# Nanobody variants against a ribonuclease P protein

The target is the ribonuclease P protein component from Bdellovibrionales, or possibly one domain of it.

Target sequence: MNKTKQNKTEQNKLVTLNLKEDFSNLKKNGNTFRPVSWALFNYKKNIYTYSRFAWTIPSYLATAVIRNRLKRWCRTIAKEHKDLNNNDINIVFLRQKKDFYKNLNYETFSSGLKKALQNIQK

Starting nanobody, numbered sequentially: QVQLVESGGGVVQTGDSLMLSCTVSGHISSDYVAGWFRQTPRKQREFVAAILPDGDNTIYGNSVKGRFTVSRDNAKNMVYLRMNSLKPEDTAVYFCAVIVRRYYNGRKPGSYDYWGQGTQVTVSS

The predicted pose of the binder on its target:
């Protein structure tokens, strides 16, 4: 129950049952920007006065420790770009070679996604 | 340039299965989104399915979800559409297409950079 702790609570709403419907809406009606081969942003302007942020990190991508690190990095990115022009955003991580995500550092992670974040803010 | 050639179309009966193939060739890496569309006379191309380069992320049109499966073989640069439980309403020309651009909506034909010629699928009663 993380409803009141931080912007994570609002972005984690995109992962709940309502988030399943919102996920479906993003896949059906949203736009995609794929800044790198290993991740993309699926996004659509919403009806709220704030952006909602989520991430899809399938269990087959990496161990739980590594997936939790990616979640923390996603949260850091969301805080650094808190006003994403009232979009619903899902960051989708894609299958890569063994150990790709294990060896990924934050600078490469954030640099790889920076262009998408900047484009969504406009 | 990039060329897309569909194959596997034909005449089948209601309830049958059919697999369409799309050969993607030319100056292109396998880092593309692949999609299938279909068209009947006097209608816009209808989105059928799409698959991301990783082969694991797929989206489907509402009318085919649960019946059709899109897949790909990146080593061969082939894209497939397995069509099960075919109905007369599935009769159409089926097109494969690819997106190489970074901004897109995979359900919109305008997002697709290269298109095949199409293959006819006819489903008889």
């Amino acid at each position: 129950m993380n409803k009141t702790k931080q912007n994570k609570t609002e972005q984690n709403k995109l992962v709940t049952l309502n988030l399943k419907e919102d996920f479906s809406n993003l896949k059906k009606n949203g736009n995609t920007f794929r800044p790198v081969s290993w991740a993309l942003f699926n996004y659509k302007k919403n009806i709220y006065t704030y952006s909602r942020f989520a991430w899809t990190i399938p269990s087959y991508l990496a161990t739980a420790v590594i997936r939790n690190r990616l979640k923390r990095w996603c949260r850091t990115i969301a805080k650094e770009h808190k006003d994403l022009n009232n979009n619903d955003i899902n960051i989708v991580f894609l299958r890569q070679k063994k150990d790709f995500y294990k060896n990924l550092n934050y600078e490469t992670f954030s640099s790889g996604l920076k262009k998408a974040l900047q484009n969504i803010q406009k | 340039q990039v060329q897309l050639v569909e194959s596997g179309g034909g005449v089948v009966q209601t309830g049958d299965s059919l697999m369409l193939s799309c050969t993607v060739s030319g100056h292109i890496s396998s880092d593309y989104v692949a999609g299938w569309f279909r068209q009947t006379p006097r209608k816009q191309r209808e989105f059928v399915a799409a698959i991301l380069p990783d082969g694991d992320n797929t989206i489907y049109g509402n009318s085919v979800k649960g019946r059709f499966t899109v897949s790909r073989d990146n080593a061969k640069n082939m894209v497939y559409l397995r069509m099960n439980s075919l109905k007369p309403e599935d009769t159409a020309v089926y097109f494969c297409a690819v997106i190489v651009r970074r901004y897109y909506n995979g359900r919109k034909p305008g997002s697709y950079d290269y298109w095949g010629q199409g293959t006819q699928v006819t489903v008889s009663s």

None of these binders has been made or tested; structures and binding effects alike are predictions.

## Arg102Ile, Tyr103His and Gly106Asp

If these three CDR3 mutations are engineered into the binder, the target is predicted to find it a tighter partner. Ile102 keeps the backbone pairing with target Arg34 and packs on both Phe33 and Arg34, though one hydrogen bond is lost. His103 still rests on target Phe33 and adds a hydrogen bond to Tyr43, while position 106 makes no steady contact before or after. The new bond may help, as may removing a positive charge beside Arg34, but their effects cannot be separated. This variant becomes the template.

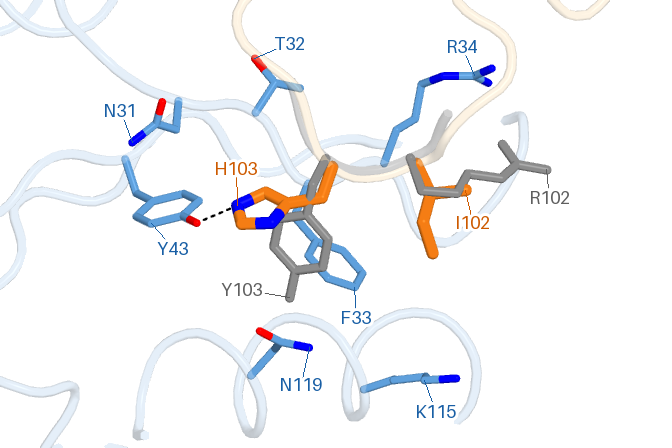
Arg102Ile and Tyr103His, with old side chains gray, new ones orange, and target residues including Phe33, Arg34 and Tyr43 blue. The close-ups each come from a single predicted structure, whose polar contacts are dashed; only those that persist from model to model count as bonds in the text.

## Leu52Met and Asp56Ser

Our model estimates that this CDR2 pair sharply diminishes binding, leaving no reliable pose. In the template, Leu52 only grazes target Leu40 and Leu94, whereas Asp56 packs on target Tyr60 and Arg95 and forms a salt bridge with the latter. Neutral serine cannot supply that bridge, a plausible cause of the loss. The template stays.

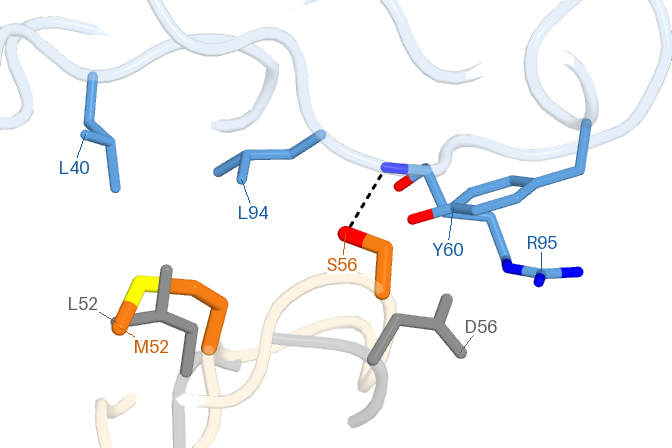
Asp56Ser and Leu52Met near target Leu40, Tyr60, Leu94 and Arg95.

## Leu52Val, Asp56Pro and Asn105Asp

The predicted affinity conferred by these mutations trails far behind the template's, and the variant is dropped without a convincing pose. Proline again removes the acid facing target Arg95 and also constrains the loop. Valine shortens position 52, and Asp105 lacks the side-chain amide that can donate a hydrogen bond to the target's Gly30 backbone.

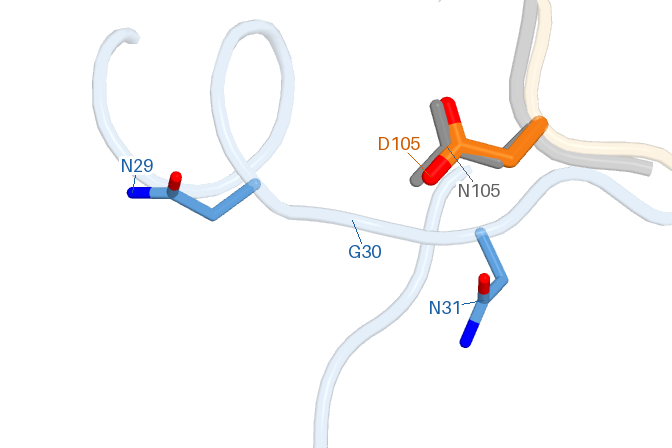
Asn105Asp laid onto the template's pose, beside target Asn29, Gly30 and Asn31.

## Asp31Trp, Pro53Arg and Asp56Arg

In this variant, the modelled interaction is greatly weakened, so the template stands. Asp31 in CDR1 normally holds target Arg34 through a salt bridge and a backbone hydrogen bond, and Pro53 packs on the same arginine. The mutations remove both salt-bridging acids and introduce positive charges where Arg34 and Arg95 lie. Repulsion may explain why no pose emerges clearly.

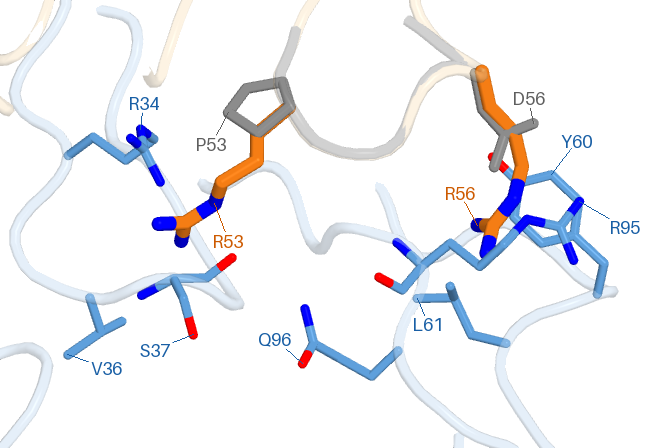
Asp56Arg and Pro53Arg laid onto the template's pose, near target Arg34, Tyr60 and Arg95.

## Leu52Phe, Asp54Glu and Ile102Arg

With these mutations, the target is expected to find the binder a much looser partner, and they are not kept. Template Asp54 packs on target Leu94 and hydrogen-bonds to the Arg95 backbone. A longer glutamate might overshoot, and phenylalanine might crowd position 52, though without a settled pose both are guesses. Arg102 is accommodated in the starting design, making it a weaker suspect.

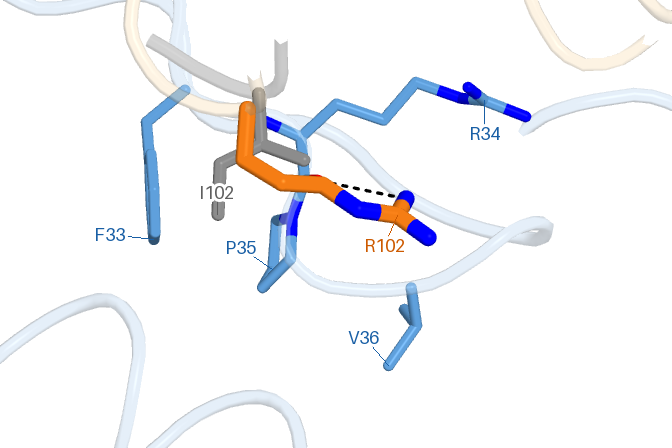
Ile102Arg beside target Phe33, Arg34, Pro35 and Val36.

## Asn57Pro and Tyr104Leu

Our model estimates a steep loss of binding and cannot place this variant with confidence, leaving the template unchanged. Asn57 only brushes target Val92 and Leu94, but proline could distort CDR2. Tyr104 packs on target Thr32 and pairs with its backbone. Leucine can make the same backbone bond in principle, but lacks the broad ring that may support it.

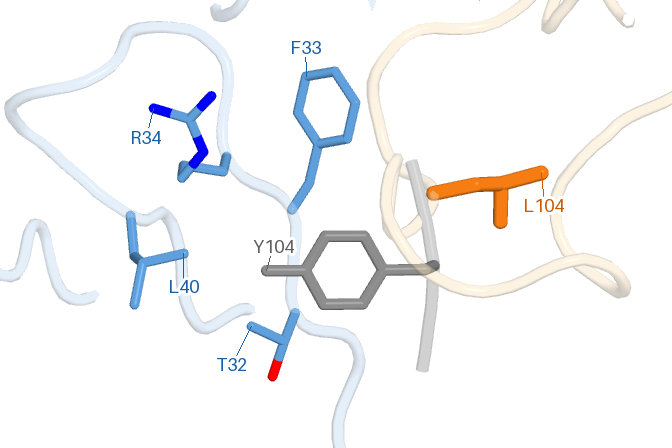
Tyr104Leu near target Thr32, Phe33, Arg34 and Leu40.

## Pro53Ile and Tyr104Leu

The computed affinity of this pair falls far short of the template's, with no dependable pose, and it too is discarded. Isoleucine replaces the compact, rigid proline lying against target Arg34. A second loss with Leu104 casts suspicion on removing the tyrosine, although both variants also disturb CDR2.

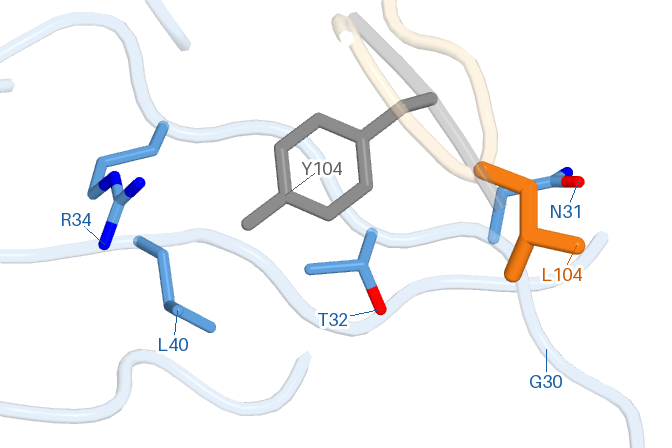
Tyr104Leu with target Gly30, Asn31, Thr32, Arg34 and Leu40.

## Asp31Asn, Leu52Phe and Ile102Lys

Here the predicted interaction is severely weakened and the pose is uncertain, so nothing carries forward. Asparagine preserves the shape of binder Asp31 but not the charge that pairs with target Arg34. Lys102 adds a positive charge near that arginine, and Phe52 adds bulk by target Leu40. Any of the three could contribute.

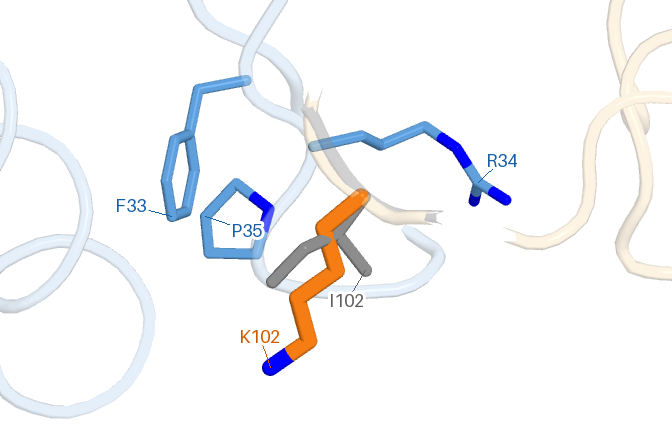
Ile102Lys laid onto the template's pose, beside target Phe33, Arg34 and Pro35.

## Asp54Asn and Arg107Trp

If this pair is introduced, the target is predicted to hold the binder far more loosely, with no well-defined pose. Template Arg107 packs on Lys28, in a target helix, and hydrogen-bonds to its backbone, a reach that rigid tryptophan may not match. Asn54 meanwhile removes a negative charge near target Arg95. The template is retained.

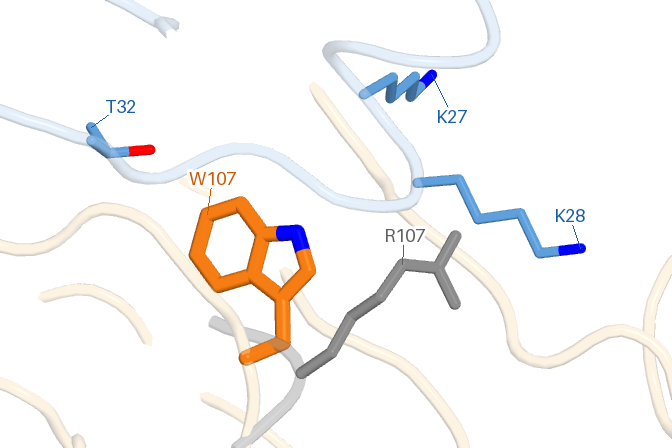
Arg107Trp laid onto the template's pose, near target Lys27, Lys28 and Thr32.

## Asp31Asn, Ile102Arg and Tyr104Arg

Our model estimates that these mutations greatly diminish binding, and the template remains. The binder gives up the acid facing target Arg34 and the ring on target Thr32, while gaining two arginines. That shift in charge probably suits this basic surface poorly, though there is no trustworthy pose to inspect.

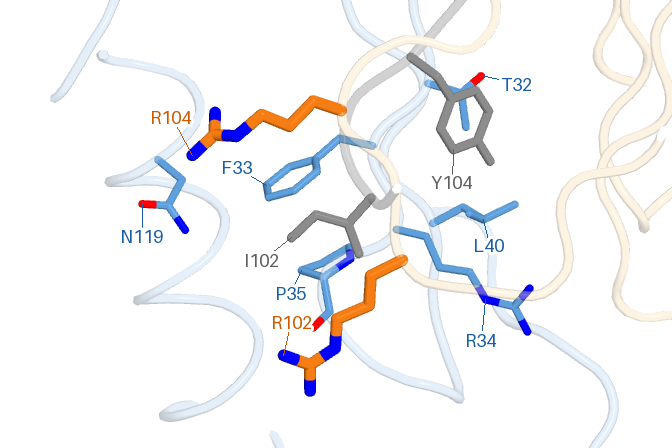
Tyr104Arg and Ile102Arg near target Thr32, Phe33 and Arg34.

## Asp31Asn and Asn57Leu

The expected affinity lies far below the template's, and this variant is set aside, again without a secure pose. Since Asn57 makes so little contact, losing the salt bridge to target Arg34 is the more obvious explanation, although leucine could also unsettle CDR2.

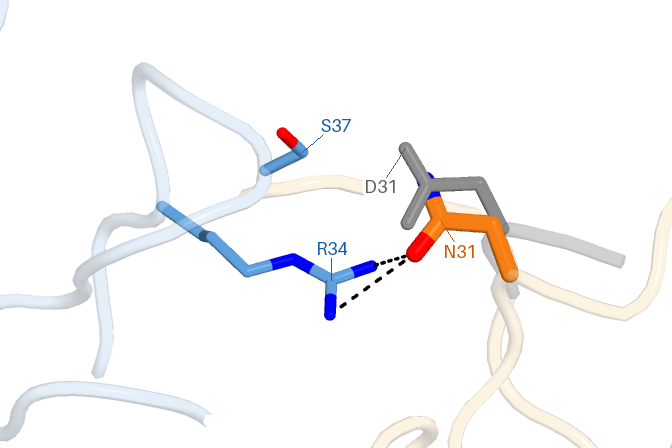
Asp31Asn beside target Arg34 and Ser37.

## Ile59Lys

In the Ile59Lys variant, the modelled interaction is strengthened. Isoleucine at this CDR2 position hardly reaches target Lys27, whereas lysine packs against it and hydrogen-bonds to its backbone. Despite the like charges, a long, flexible side chain can lay its methylenes along another lysine and offer its amino group to a carbonyl. As the only change, this mutation earns the credit, and it joins the template.

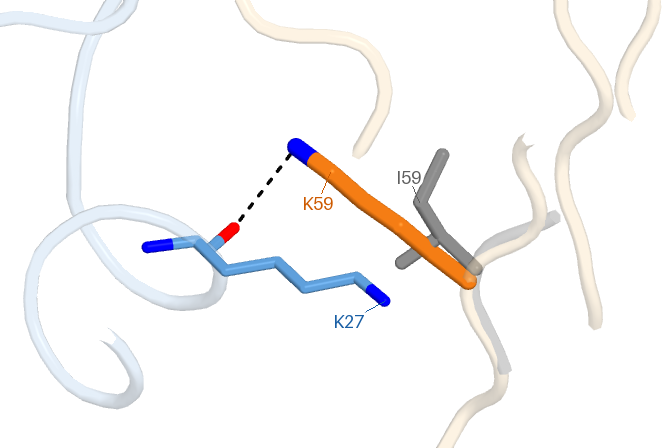
Ile59Lys beside target Lys27.

## Pro53Leu, Tyr104Glu and Asn105Ser

With these changes, the target is predicted to find the binder a far looser partner, and the Lys59 template stays. No clear pose remains. Asn105 only skims target Asn29, Gly30 and Asn31 in this template, so the lost packing of Pro53 on Arg34 and Tyr104 on Thr32 looks more important. Adding an acid is evidently not enough.

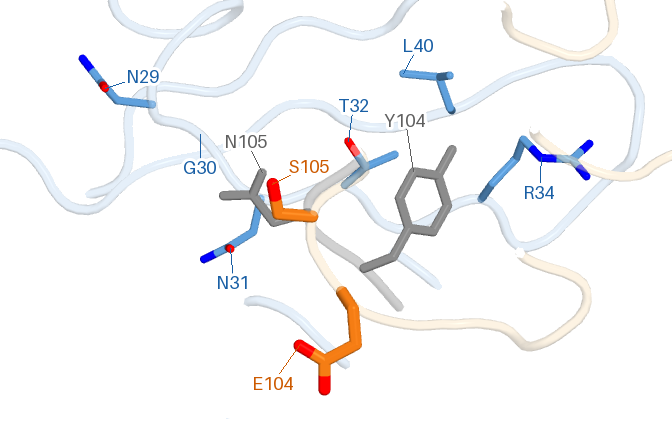
Tyr104Glu and Asn105Ser laid onto the template's pose, near target Asn29, Gly30, Asn31 and Thr32.

## Asp31Glu and Thr58Gln

Our model estimates that this pair diminishes binding, though a pose survives. Glu31 keeps the salt bridge to target Arg34 but loses the backbone hydrogen bond. Gln58 likewise loses the bond that the Thr58 backbone makes to target Lys27, and now scarcely touches it. The longer side chains may shift the binder's main chain out of register. Neither is adopted.

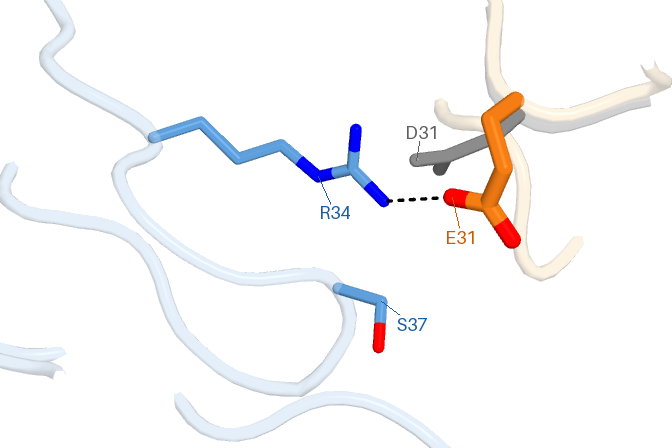
Asp31Glu beside target Arg34 and Ser37.

## Leu52Phe, Lys59Ile and Ile102Arg

The predicted affinity conferred by this set trails the template's by a wide margin, so it is rejected. Reverting position 59 forfeits the grip on target Lys27, yet Ile59 and Arg102 both occur in the well-posed starting design. That this variant has no reliable pose therefore points toward Phe52, perhaps too bulky where leucine packs on target Leu40.

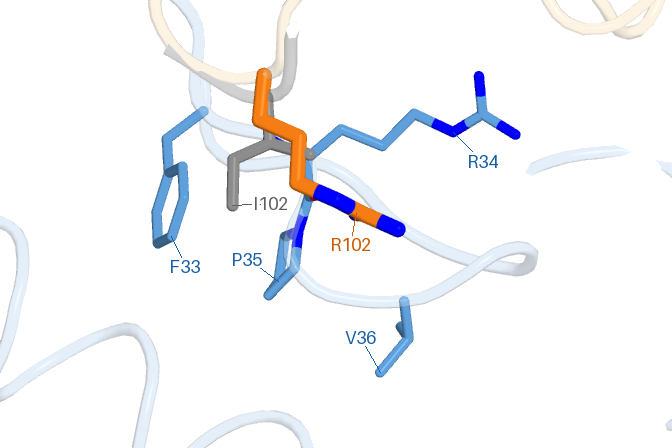
Ile102Arg near target Phe33, Arg34, Pro35 and Val36.

## Asp56Glu and Ile102Lys

In this variant, the computed interaction is strengthened, and it becomes the template. Glu56 preserves the packing on target Tyr60 and Arg95 and the salt bridge. Lys102 keeps the Phe33 contact and the backbone pairing with Arg34 but no longer packs on that arginine, and binder His103 loses its bond to target Tyr43. These contacts do not explain the gain. They do show that Lys102 can be accommodated, suggesting that its earlier setback owed more to the accompanying mutations.

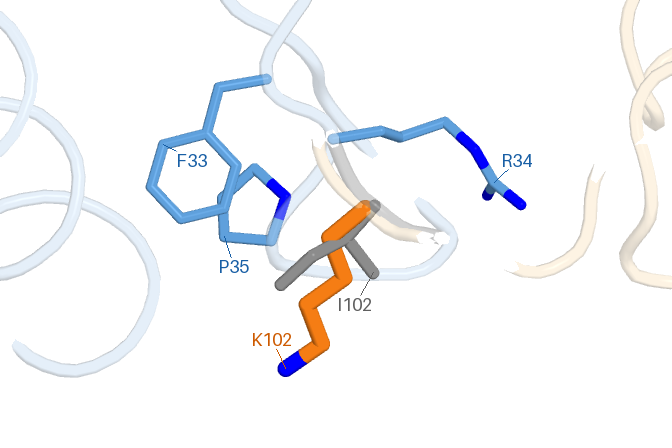
Ile102Lys beside target Phe33, Arg34 and Pro35.

## Asp31Tyr, Pro53Val and Arg107His

If these mutations are made, the target is expected to find the binder a much looser partner, with no credible pose. Tyr31 and Val53 replace the acid and the proline that flank target Arg34, while histidine is probably too short to reach the target's Lys28 backbone as arginine does. The template holds.

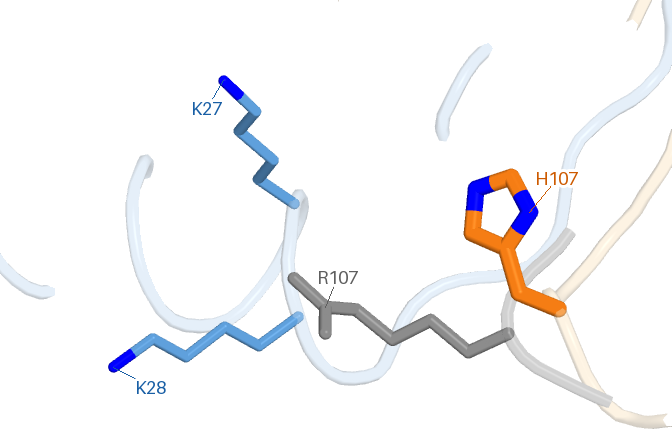
Arg107His laid onto the template's pose, near target Lys27 and Lys28.

## What the predictions favor

The best design carries Asp56Glu, Ile59Lys, Arg102Lys, Tyr103His and Gly106Asp. It has a confidently modelled interface and is predicted to bind far better than the starting nanobody.

Final sequence: QVQLVESGGGVVQTGDSLMLSCTVSGHISSDYVAGWFRQTPRKQREFVAAILPDGENTKYGNSVKGRFTVSRDNAKNMVYLRMNSLKPEDTAVYFCAVIVRKHYNDRKPGSYDYWGQGTQVTVSS

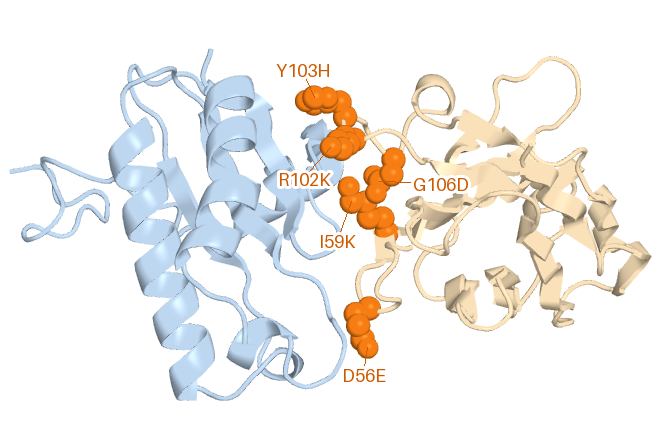
The final complex, with the target pale blue, the binder pale orange, and side chains that differ from the start as orange spheres.

The predictions favor an acid opposite each of two target arginines: aspartate at binder position 31 for Arg34, and aspartate or glutamate at 56 for Arg95. Around these, binder Pro53 packs on Arg34, Leu52 on Leu40, and Asp54 against Leu94 and Arg95.

In CDR3, positions 102 and 104 pair with the target backbone at Arg34 and Thr32. Position 102 accepts arginine, isoleucine or lysine, 103 offers a ring to Phe33, and 104 is best left as tyrosine. At the target's helix, long hydrogen-bond donors are favored, with Lys59 reaching the Lys27 backbone and Arg107 that of Lys28, supported by the backbone bond from Thr58.

The changes to avoid are neutralizing or reversing the interface acids, enlarging Leu52, replacing Pro53 or Tyr104, and disturbing the backbone hydrogen bonds. These warnings come from combined mutations, so each is an inference; only Ile59Lys has a predicted benefit shown on its own.